Fitting a Nanobody to the Exosporium Leader Peptide

How does a protein grip a surface where greasy side chains lie among polar and charged ones? Covering hydrophobic groups releases water, but burying a polar group carries a cost unless it finds a partner. This is the problem posed by our target, the exosporium leader peptide from Bacillus. The structures here, like every change in binding, come from a computer's predictions and not from measurement.

Target sequence: MSKKDELNSPGILQSAAEDPILIGPKLPTIPPFTLPTGQTGSTGVTKPTGIVSVIFRQISTPAPASINLTLPAINVEVNQIVKLEGVFRSDYVSNPSLTEFSVSSVLNLVRDVTIIAIQVEAQTNIQKPANTQAHLTHNVSVIWVDIPPPGTYVYCLNMSASGVNISTSTIMDRNLTATVISI

Starting binder, a nanobody of 124 residues: QVQLQESGGGLVQAGDSLRLSCAASGRTEELLFMGWFRQAPGKEREFVAGIFVEVGYPHYADFVKGRFTISRDNVKNTVYLQMNSLKPEDTAVYYCAALYFEVEGGELERIYYWGQGTQVTVSS

Backbone model:
């Protein structure tokens, strides 16, 4: 399902150091919503604190073993922070004829074109009897607080599921939530 | 495994408009960002404009903001750069680029795939 509203060599111009890794289905996409912050100023210029908005996407249909999940652009003002919560599931099926396999699931949290957080779940040299299939599932998650300068930002969950001696890897349920908080 | 085909360059006069196109084929489902870079003779390649593919959010270099507009046709996997009010200093080879992230050897790398470039020449 897919990606309808998006939109919406030399392979590398920048050095690796600039990249610190750093830088119920068929439900409609739930639009972003903002919770009010209810603080009354006595003379009119007190900015409210608390949750300003919650923006998220979640998808449960199967995807290729490398895919992005991108939020609509988020405006961040002075004295605001962004709490990010990301999760995905990956499913693996081993090659039945081999006695050993490895799996690796990687979550990259990206602001614009810069990775700001990474999570990894991986196992190597998993042994199994010959001529059997092993099935393996990862759930990879991140919680991250981002404090960018005021501006407009695109947050992305970049996901990969790879391995050695596997027949398939699939990215399944995935969610990225951004909560903008005025402090 | 992504191929990029640019078109739409040419010779125009100052003040004119041009529209560049870049069609992507191959592995397009994992694209994060597509856009345009340019290189004038004797200068380094510089970013012009790009778009976050999934959500359609544009990003522009400061020097072209207001004159150029980037857009994407999701069905055709094609990105367009509408260039208005062209100046002689916009003369350059314009390259389409597609950005992926890949894990290589346990490290994440930013990978750009490049088109062959299309010449834009603006005479005074």
């Amino acid at each position: 399902m897919s990606k309808k509203d998006e939109l919406n060599s030399p392979g590398i111009l920048q050095s690796a150091a600039e990249d610190p890794i750093l830088i119920g289905p068929k439900l409609p996409t739930i639009p972003p919503f903002t919770l009010p912050t209810g603080q009354t100023g006595s003379t009119g210029v007190t900015k409210p604190t608390g949750i300003v908005s919650v923006i998220f996407r979640q998808i449960s249909t199967p995807a290729p073993a490398s895919i992005n999940l991108t939020l609509p652009a988020i405006n961040v003002e002075v004295n605001q922070i962004v709490k990010l919560e990301g999760v995905f599931r990956s499913d693996y099926v081993s090659n039945p004829s081999l006695t050993e396999f490895s799996v690796s699931s990687v979550l990259n949290l990206v602001r614009d074109v810069t990775i700001i957080a990474i999570q990894v779940e991986a196992q190597t040299n998993i042994q199994k009897p010959a001529n059997t299939q092993a099935h393996l599932t990862h759930n990879v998650s991140v919680i991250w607080v981002d404090i960018p300068p005021p501006g407009t930002y695109v947050y992305c969950l970049n996901m990969s599921a790879s391995g050695v001696n596997i027949s398939t890897s699939t990215i399944m349920d995935r969610n990225l939530t951004a909560t903008v908080i005025s402090i | 495994q992504v191929q990029l085909q640019e078109s739409g360059g040419g010779l125009v006069q100052a003040g004119d408009s041009l529209r560049l196109s870049c069609a992507a084929s191959g592995r397009t489902e994992e694209l994060l960002f597509m856009g345009w870079f340019r290189q004038a003779p004797g200068k380094e390649r510089e970013f012009v404009a790009g778009i976050f593919v999934e959500v359609g959010y544009p990003h522009y270099a400061d020097f072209v903001k207001g004159r150029f507009t980037i857009s994407r046709d999701n069905v055709k996997n094609t990105v367009y750069l509408q260039m208005n009010s062209l100046k002689p200093e916009d003369t350059a080879v314009y390259y389409c680029a597609a950005l992926y992230f890949e894990v290589e050897g346990g490290e994440l790398e930013r990978i750009y795939y490049w088109g062959q470039g299309t010449q834009v020449t603006v005479s005074s």

Both chains are numbered sequentially, with no antibody numbering scheme. The binder's three loops, CDR1, CDR2 and CDR3, meet a site made largely of strands and loops. Each mutant is built on and compared with the baseline, the best design so far.

Problem. What happens with one mutation in each loop, E30D + F52Y + L108P?

Solution. The calculation favors this mutant, and it becomes the baseline. The shorter Asp30 keeps a backbone hydrogen bond to target Asn68 and adds a hydrogen bond to target Ser66. Tyr52 keeps the phenylalanine's contacts with target Asp112, Val113 and Val154 and also reaches Leu35. Pro108 still lies against target Asn108 and Ile115, and adds Ile118. Each gains something as the binder resettles, so none can claim the credit alone.

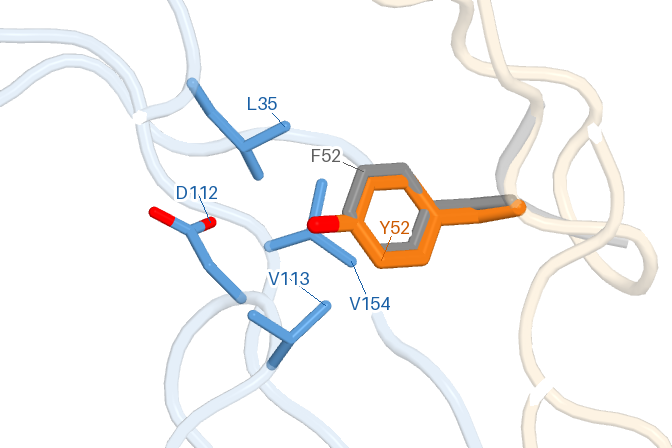
F52Y near target Leu35, Asp112, Val113 and Val154, with the old binder laid onto the new pose, the old side chain gray, the new one orange and the target's residues blue. Each close-up shows one of several predicted models, with close polar atoms joined by dashes; the description keeps to bonds found in a majority of the models.

Problem. What does E54N, a shorter, neutral side chain in CDR2, do?

Solution. It is expected to hurt, and the baseline stands. Glu54 forms a salt bridge with target Arg57, rests against target Leu69 and Thr70, and hydrogen bonds to both the side chain and backbone of Thr70. Asn54 keeps just one hydrogen bond to Thr70, and the binder also loses touch with target Phe33. Charge and reach probably both matter here.

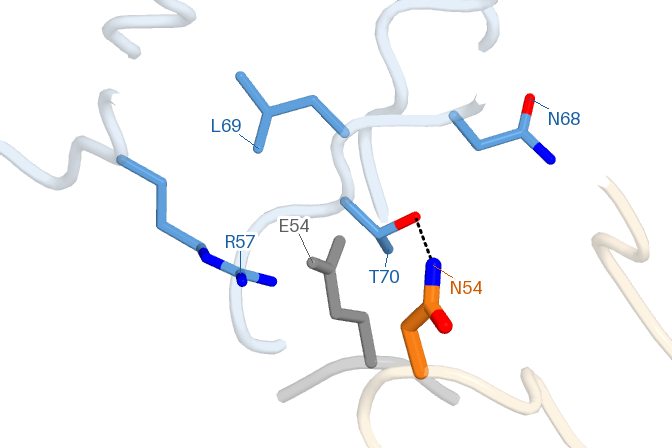
E54N with target Arg57, Asn68, Leu69 and Thr70.

Problem. How does E54I + E104Q fare, removing a charge from both CDR2 and CDR3?

Solution. It is strongly disfavored, with no reliable binding mode predicted. Isoleucine's side chain can supply neither the salt bridge to target Arg57 nor hydrogen bonds to Thr70. Binder Glu104 has no lasting target contact to lose, which makes position 54 the likelier cause.

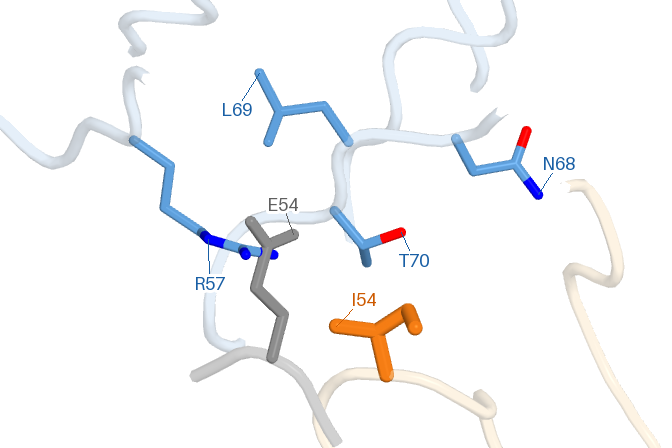
E54I with target Arg57, Asn68, Leu69 and Thr70.

Problem. What about L31T, a smaller, more polar residue in CDR1?

Solution. This mutation is expected to help and joins the baseline. Leucine and threonine alike only graze target Asn68, and as the binder shifts, its Arg110 loses a hydrogen bond to the backbone of target Val113. The contacts do not explain the gain.

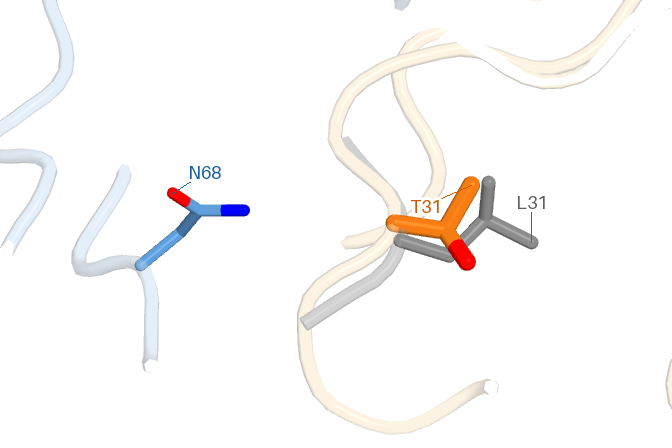
L31T beside target Asn68, with the old binder laid onto the new pose.

Problem. What comes of trimming two CDR3 side chains with L99V + I111V?

Solution. The pair is favored, and both are carried forward. Val99 gives up the leucine's contact with target Val113, while position 111 has no steady partner before or after. In the adjusted pose, binder Leu32 and Phe33 settle onto target Val113 and binder Arg110 regains its hydrogen bond there, although Pro108 leaves target Ile115. Smaller side chains may let their neighbors fit better.

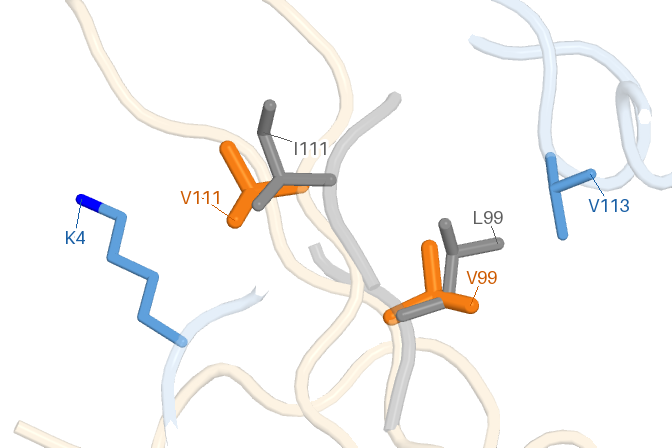
L99V + I111V with target Lys4 and Val113, the old binder laid onto the new pose.

Problem. Suppose CDR2 loses an aromatic ring and CDR3 gains one, in Y52L + E109Y?

Solution. The calculation disfavors this heavily. Leu52 still touches target Asp112 and Val154 but misses the tyrosine's contact with Leu35. Binder Glu109 only brushes target Ile115, and its replacement only brushes target Leu22. Elsewhere the binder gains some contacts and loses others, so the size of the drop is hard to trace to either mutation.

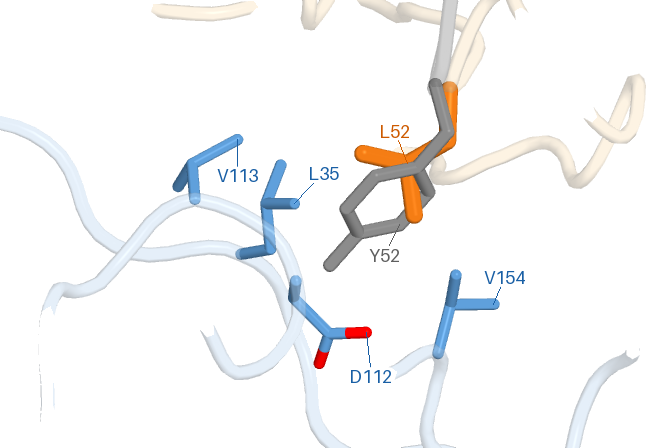
Y52L with target Leu35, Asp112, Val113 and Val154.

Problem. Does one extra carbon in CDR2, V55I, make a difference?

Solution. It is expected to help, and Ile55 enters the baseline. Valine touches only target Thr70, whereas isoleucine also reaches Leu71, Pro72 and Val154. Binder Glu29 eases away from target Pro64, but filling this mostly hydrophobic corner apparently outweighs that loss.

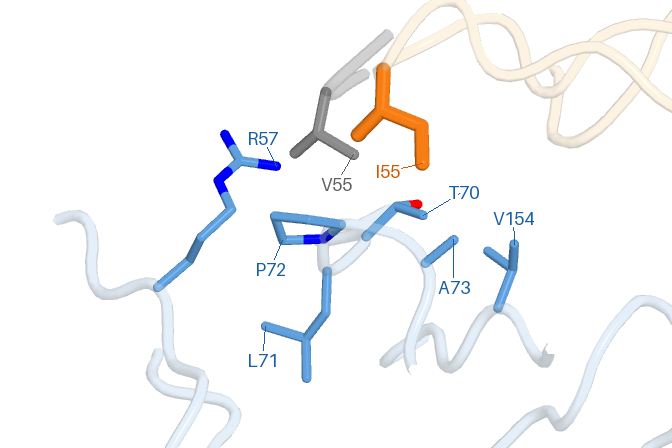
V55I with target Arg57, Thr70, Leu71, Pro72, Ala73 and Val154.

Problem. How does CDR1 respond to D30L + L32K + F33A?

Solution. The mutant is expected to hurt badly, and the prediction finds no trustworthy pose. Leucine's side chain cannot replace the hydrogen bond from Asp30 to target Ser66. Lysine brings a charge where Leu32 covers target Val113 and Cys156, and alanine removes the ring that Phe33 lays on Val113. Any of the three could be responsible.

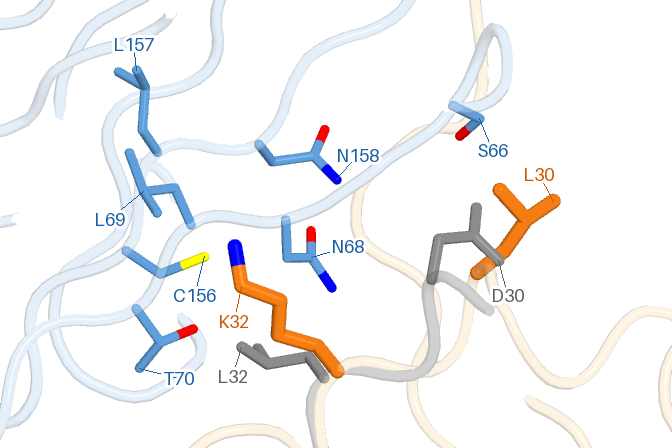
L32K and D30L, laid onto the earlier pose, near target Ser66, Asn68, Thr70 and Cys156.

Problem. What follows from P108V + E109K in CDR3?

Solution. It is disfavored by the calculation. Val108 keeps the proline's contacts with target Asn108 and Ile118 and trades Val106 for Ile115, while Lys109 finds no steady partner. With packing so similar, the cost may lie in losing proline's rigidity or in reversing the charge.

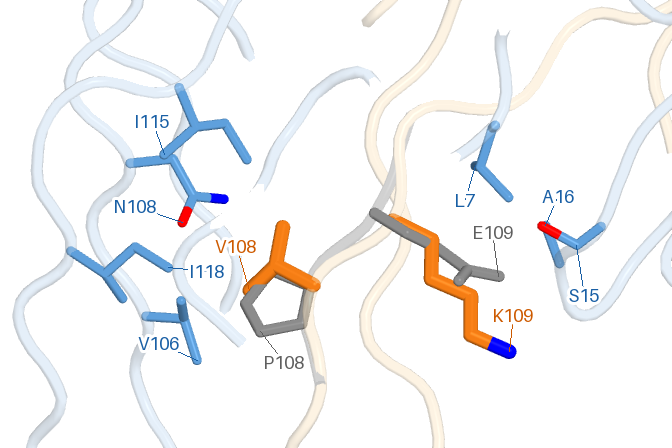
P108V + E109K near target Val106, Asn108, Ile115 and Ile118, with the old binder laid onto the new pose.

Problem. What if CDR1 and CDR3 each gain a ring, through T31H + E109Y?

Solution. The calculation comes down strongly against it. Before and after, binder position 31 just skims target Asn68 and position 109 just skims target Ile115. The pose moves, but these contacts offer no explanation.

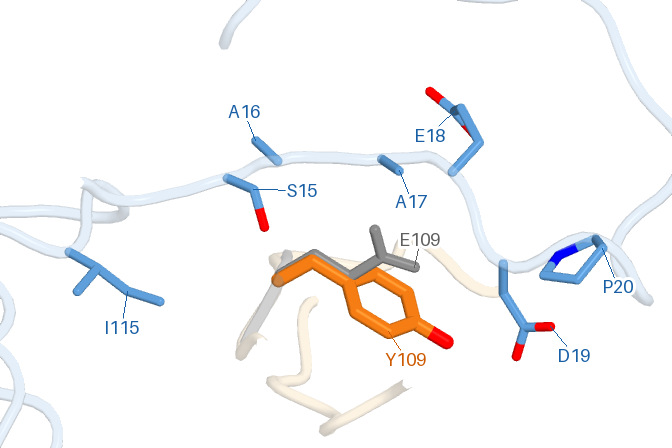
E109Y near target Glu18, Asp19, Pro20 and Ile115, with the old binder laid onto the new pose.

Problem. How does the binder take E109Q + R110W, which removes two adjacent CDR3 charges?

Solution. This is expected to hurt a great deal, and no dependable complex emerges. Binder Arg110 lies against target Val113 and hydrogen bonds to its backbone, a job that a rigid tryptophan may be unable to do. Lightly engaged Glu109 changes too, so the blame cannot be assigned.

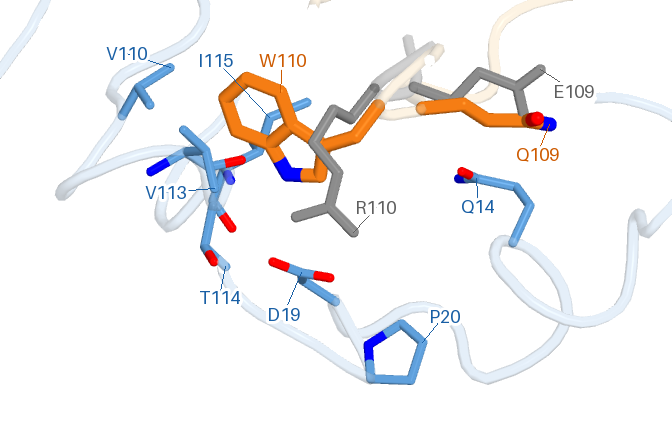
R110W + E109Q, laid onto the earlier pose, near target Asp19, Val113, Thr114 and Ile115.

Problem. What about T31L + Y52T + Y57I, restoring a CDR1 leucine and replacing two CDR2 tyrosines?

Solution. The mutant is sharply disfavored, and the binder cannot be placed with confidence. Binder Tyr52 covers target Asp112 and Val154, and binder Tyr57 covers target Ala73 and Val154. Smaller, branched side chains probably cannot span that surface. Leu31, at the margin by target Asn68, appears in earlier baselines and seems a lesser suspect.

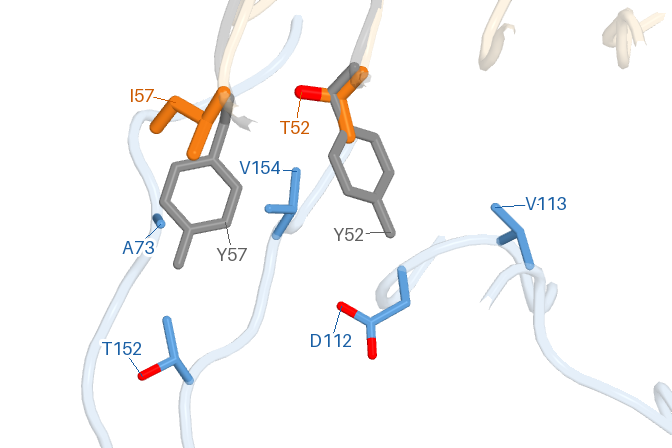
Y57I and Y52T, laid onto the earlier pose, near target Ala73, Asp112 and Val154.

Problem. What results from E29L + E54H, replacing a glutamate in both CDR1 and CDR2?

Solution. It is expected to hurt severely. Leu29 settles on target Pro64, which the glutamate only grazes, but His54 holds no steady contact at all. The links to target Arg57, Leu69 and Thr70 vanish, and a small gain at the edge seems unable to repay that.

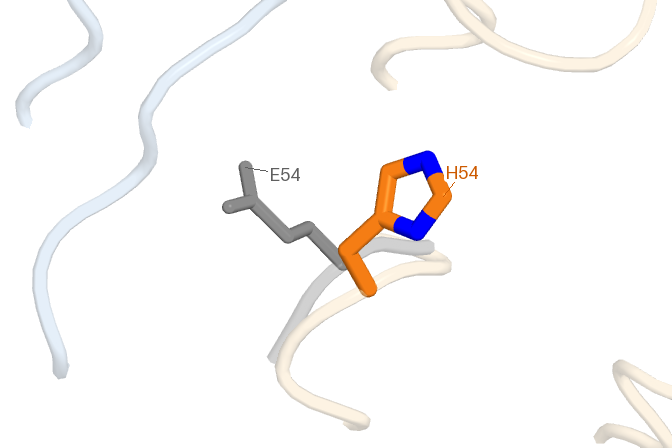
E54H, with the old binder laid onto the new pose.

Problem. How do three chemically modest swaps across the loops, R27K + Y57H + E109D, perform?

Solution. Together they are strongly disfavored. Binder positions 27 and 109 remain in glancing contact with target Ser66 and Ile115, respectively. His57 keeps target Ala73 but loses Val154, and binder Phe33 comes off target Val113. Lost hydrophobic cover is a plausible cause. Yet Glu109 is also replaced in several disfavored mutants, never alone, so it may matter more than its contacts suggest.

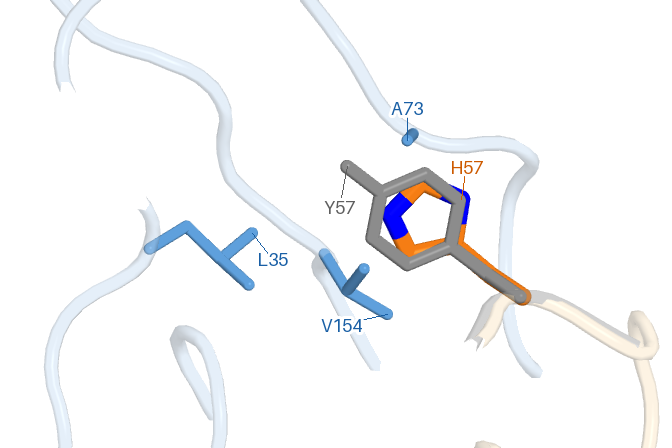
Y57H with target Leu35, Ala73 and Val154, the old binder laid onto the new pose.

Problem. What does Y113V do at the end of CDR3?

Solution. The calculation disfavors it. Binder Tyr113 only brushes target Ser2, and valine makes no steady contact. As the pose shifts, binder Asp30 loses its contact with target Ile67, so the tyrosine may act indirectly by supporting the loops.

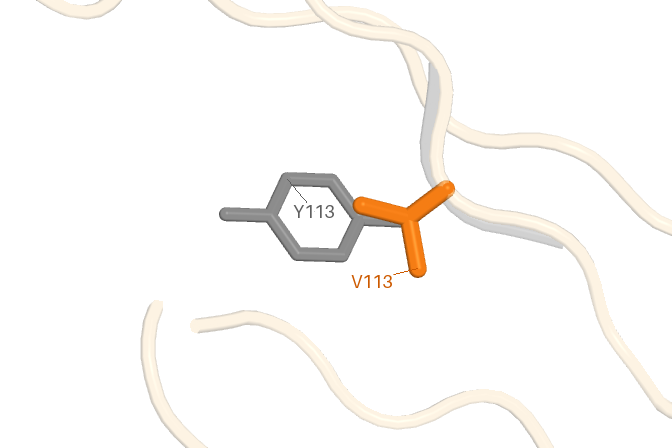
Y113V, with the old binder laid onto the new pose.

The best design therefore carries E30D + L31T + F52Y + V55I + L99V + L108P + I111V. The calculation favors it strongly over the start and is confident of its interface.

Final sequence: QVQLQESGGGLVQAGDSLRLSCAASGRTEDTLFMGWFRQAPGKEREFVAGIYVEIGYPHYADFVKGRFTISRDNVKNTVYLQMNSLKPEDTAVYYCAAVYFEVEGGEPERVYYWGQGTQVTVSS

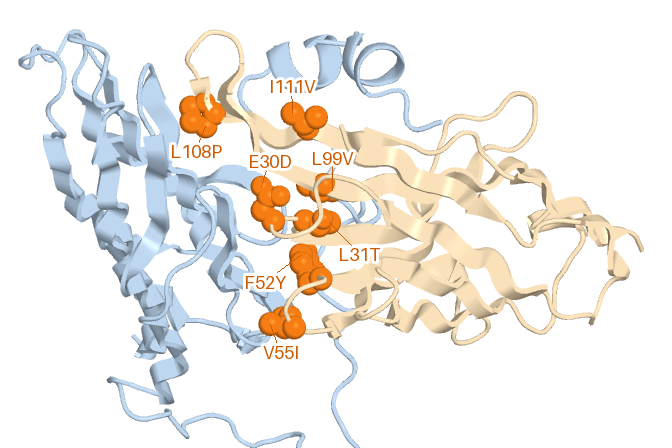
The final complex, with the target pale blue, the binder pale orange and the side chains that differ from the start as orange spheres.

What does this target want? The predictions favor a polar anchor beside broad hydrophobic cover. In CDR2, that means Glu54 pairing with target Arg57 and Thr70, Ile55 filling the corner by target Leu71 and Pro72, and tyrosines at 52 and 57 over target Val154. In CDR1, they favor a design with a short hydrogen bonder, Asp30, at target Ser66, a small Thr31, and hydrophobic Leu32 and Phe33 on target Val113.

In CDR3, the favored design sets Phe101 on target Val110, Ile115 and Asn158, Pro108 against target Val106, Asn108 and Ile118, and Arg110 at the backbone of target Val113. It has compact valines at 99 and 111 and a salt bridge from Glu102 to target Lys4, though Phe101 and Glu102 are never varied.

The predictions argue against replacing binder Glu54 or shrinking binder Tyr113 and, less directly, against removing the CDR2 tyrosines, stripping CDR1 of its hydrophobic residues, or disturbing Glu109 and Arg110. A residue that hardly touches the target is not necessarily free to change.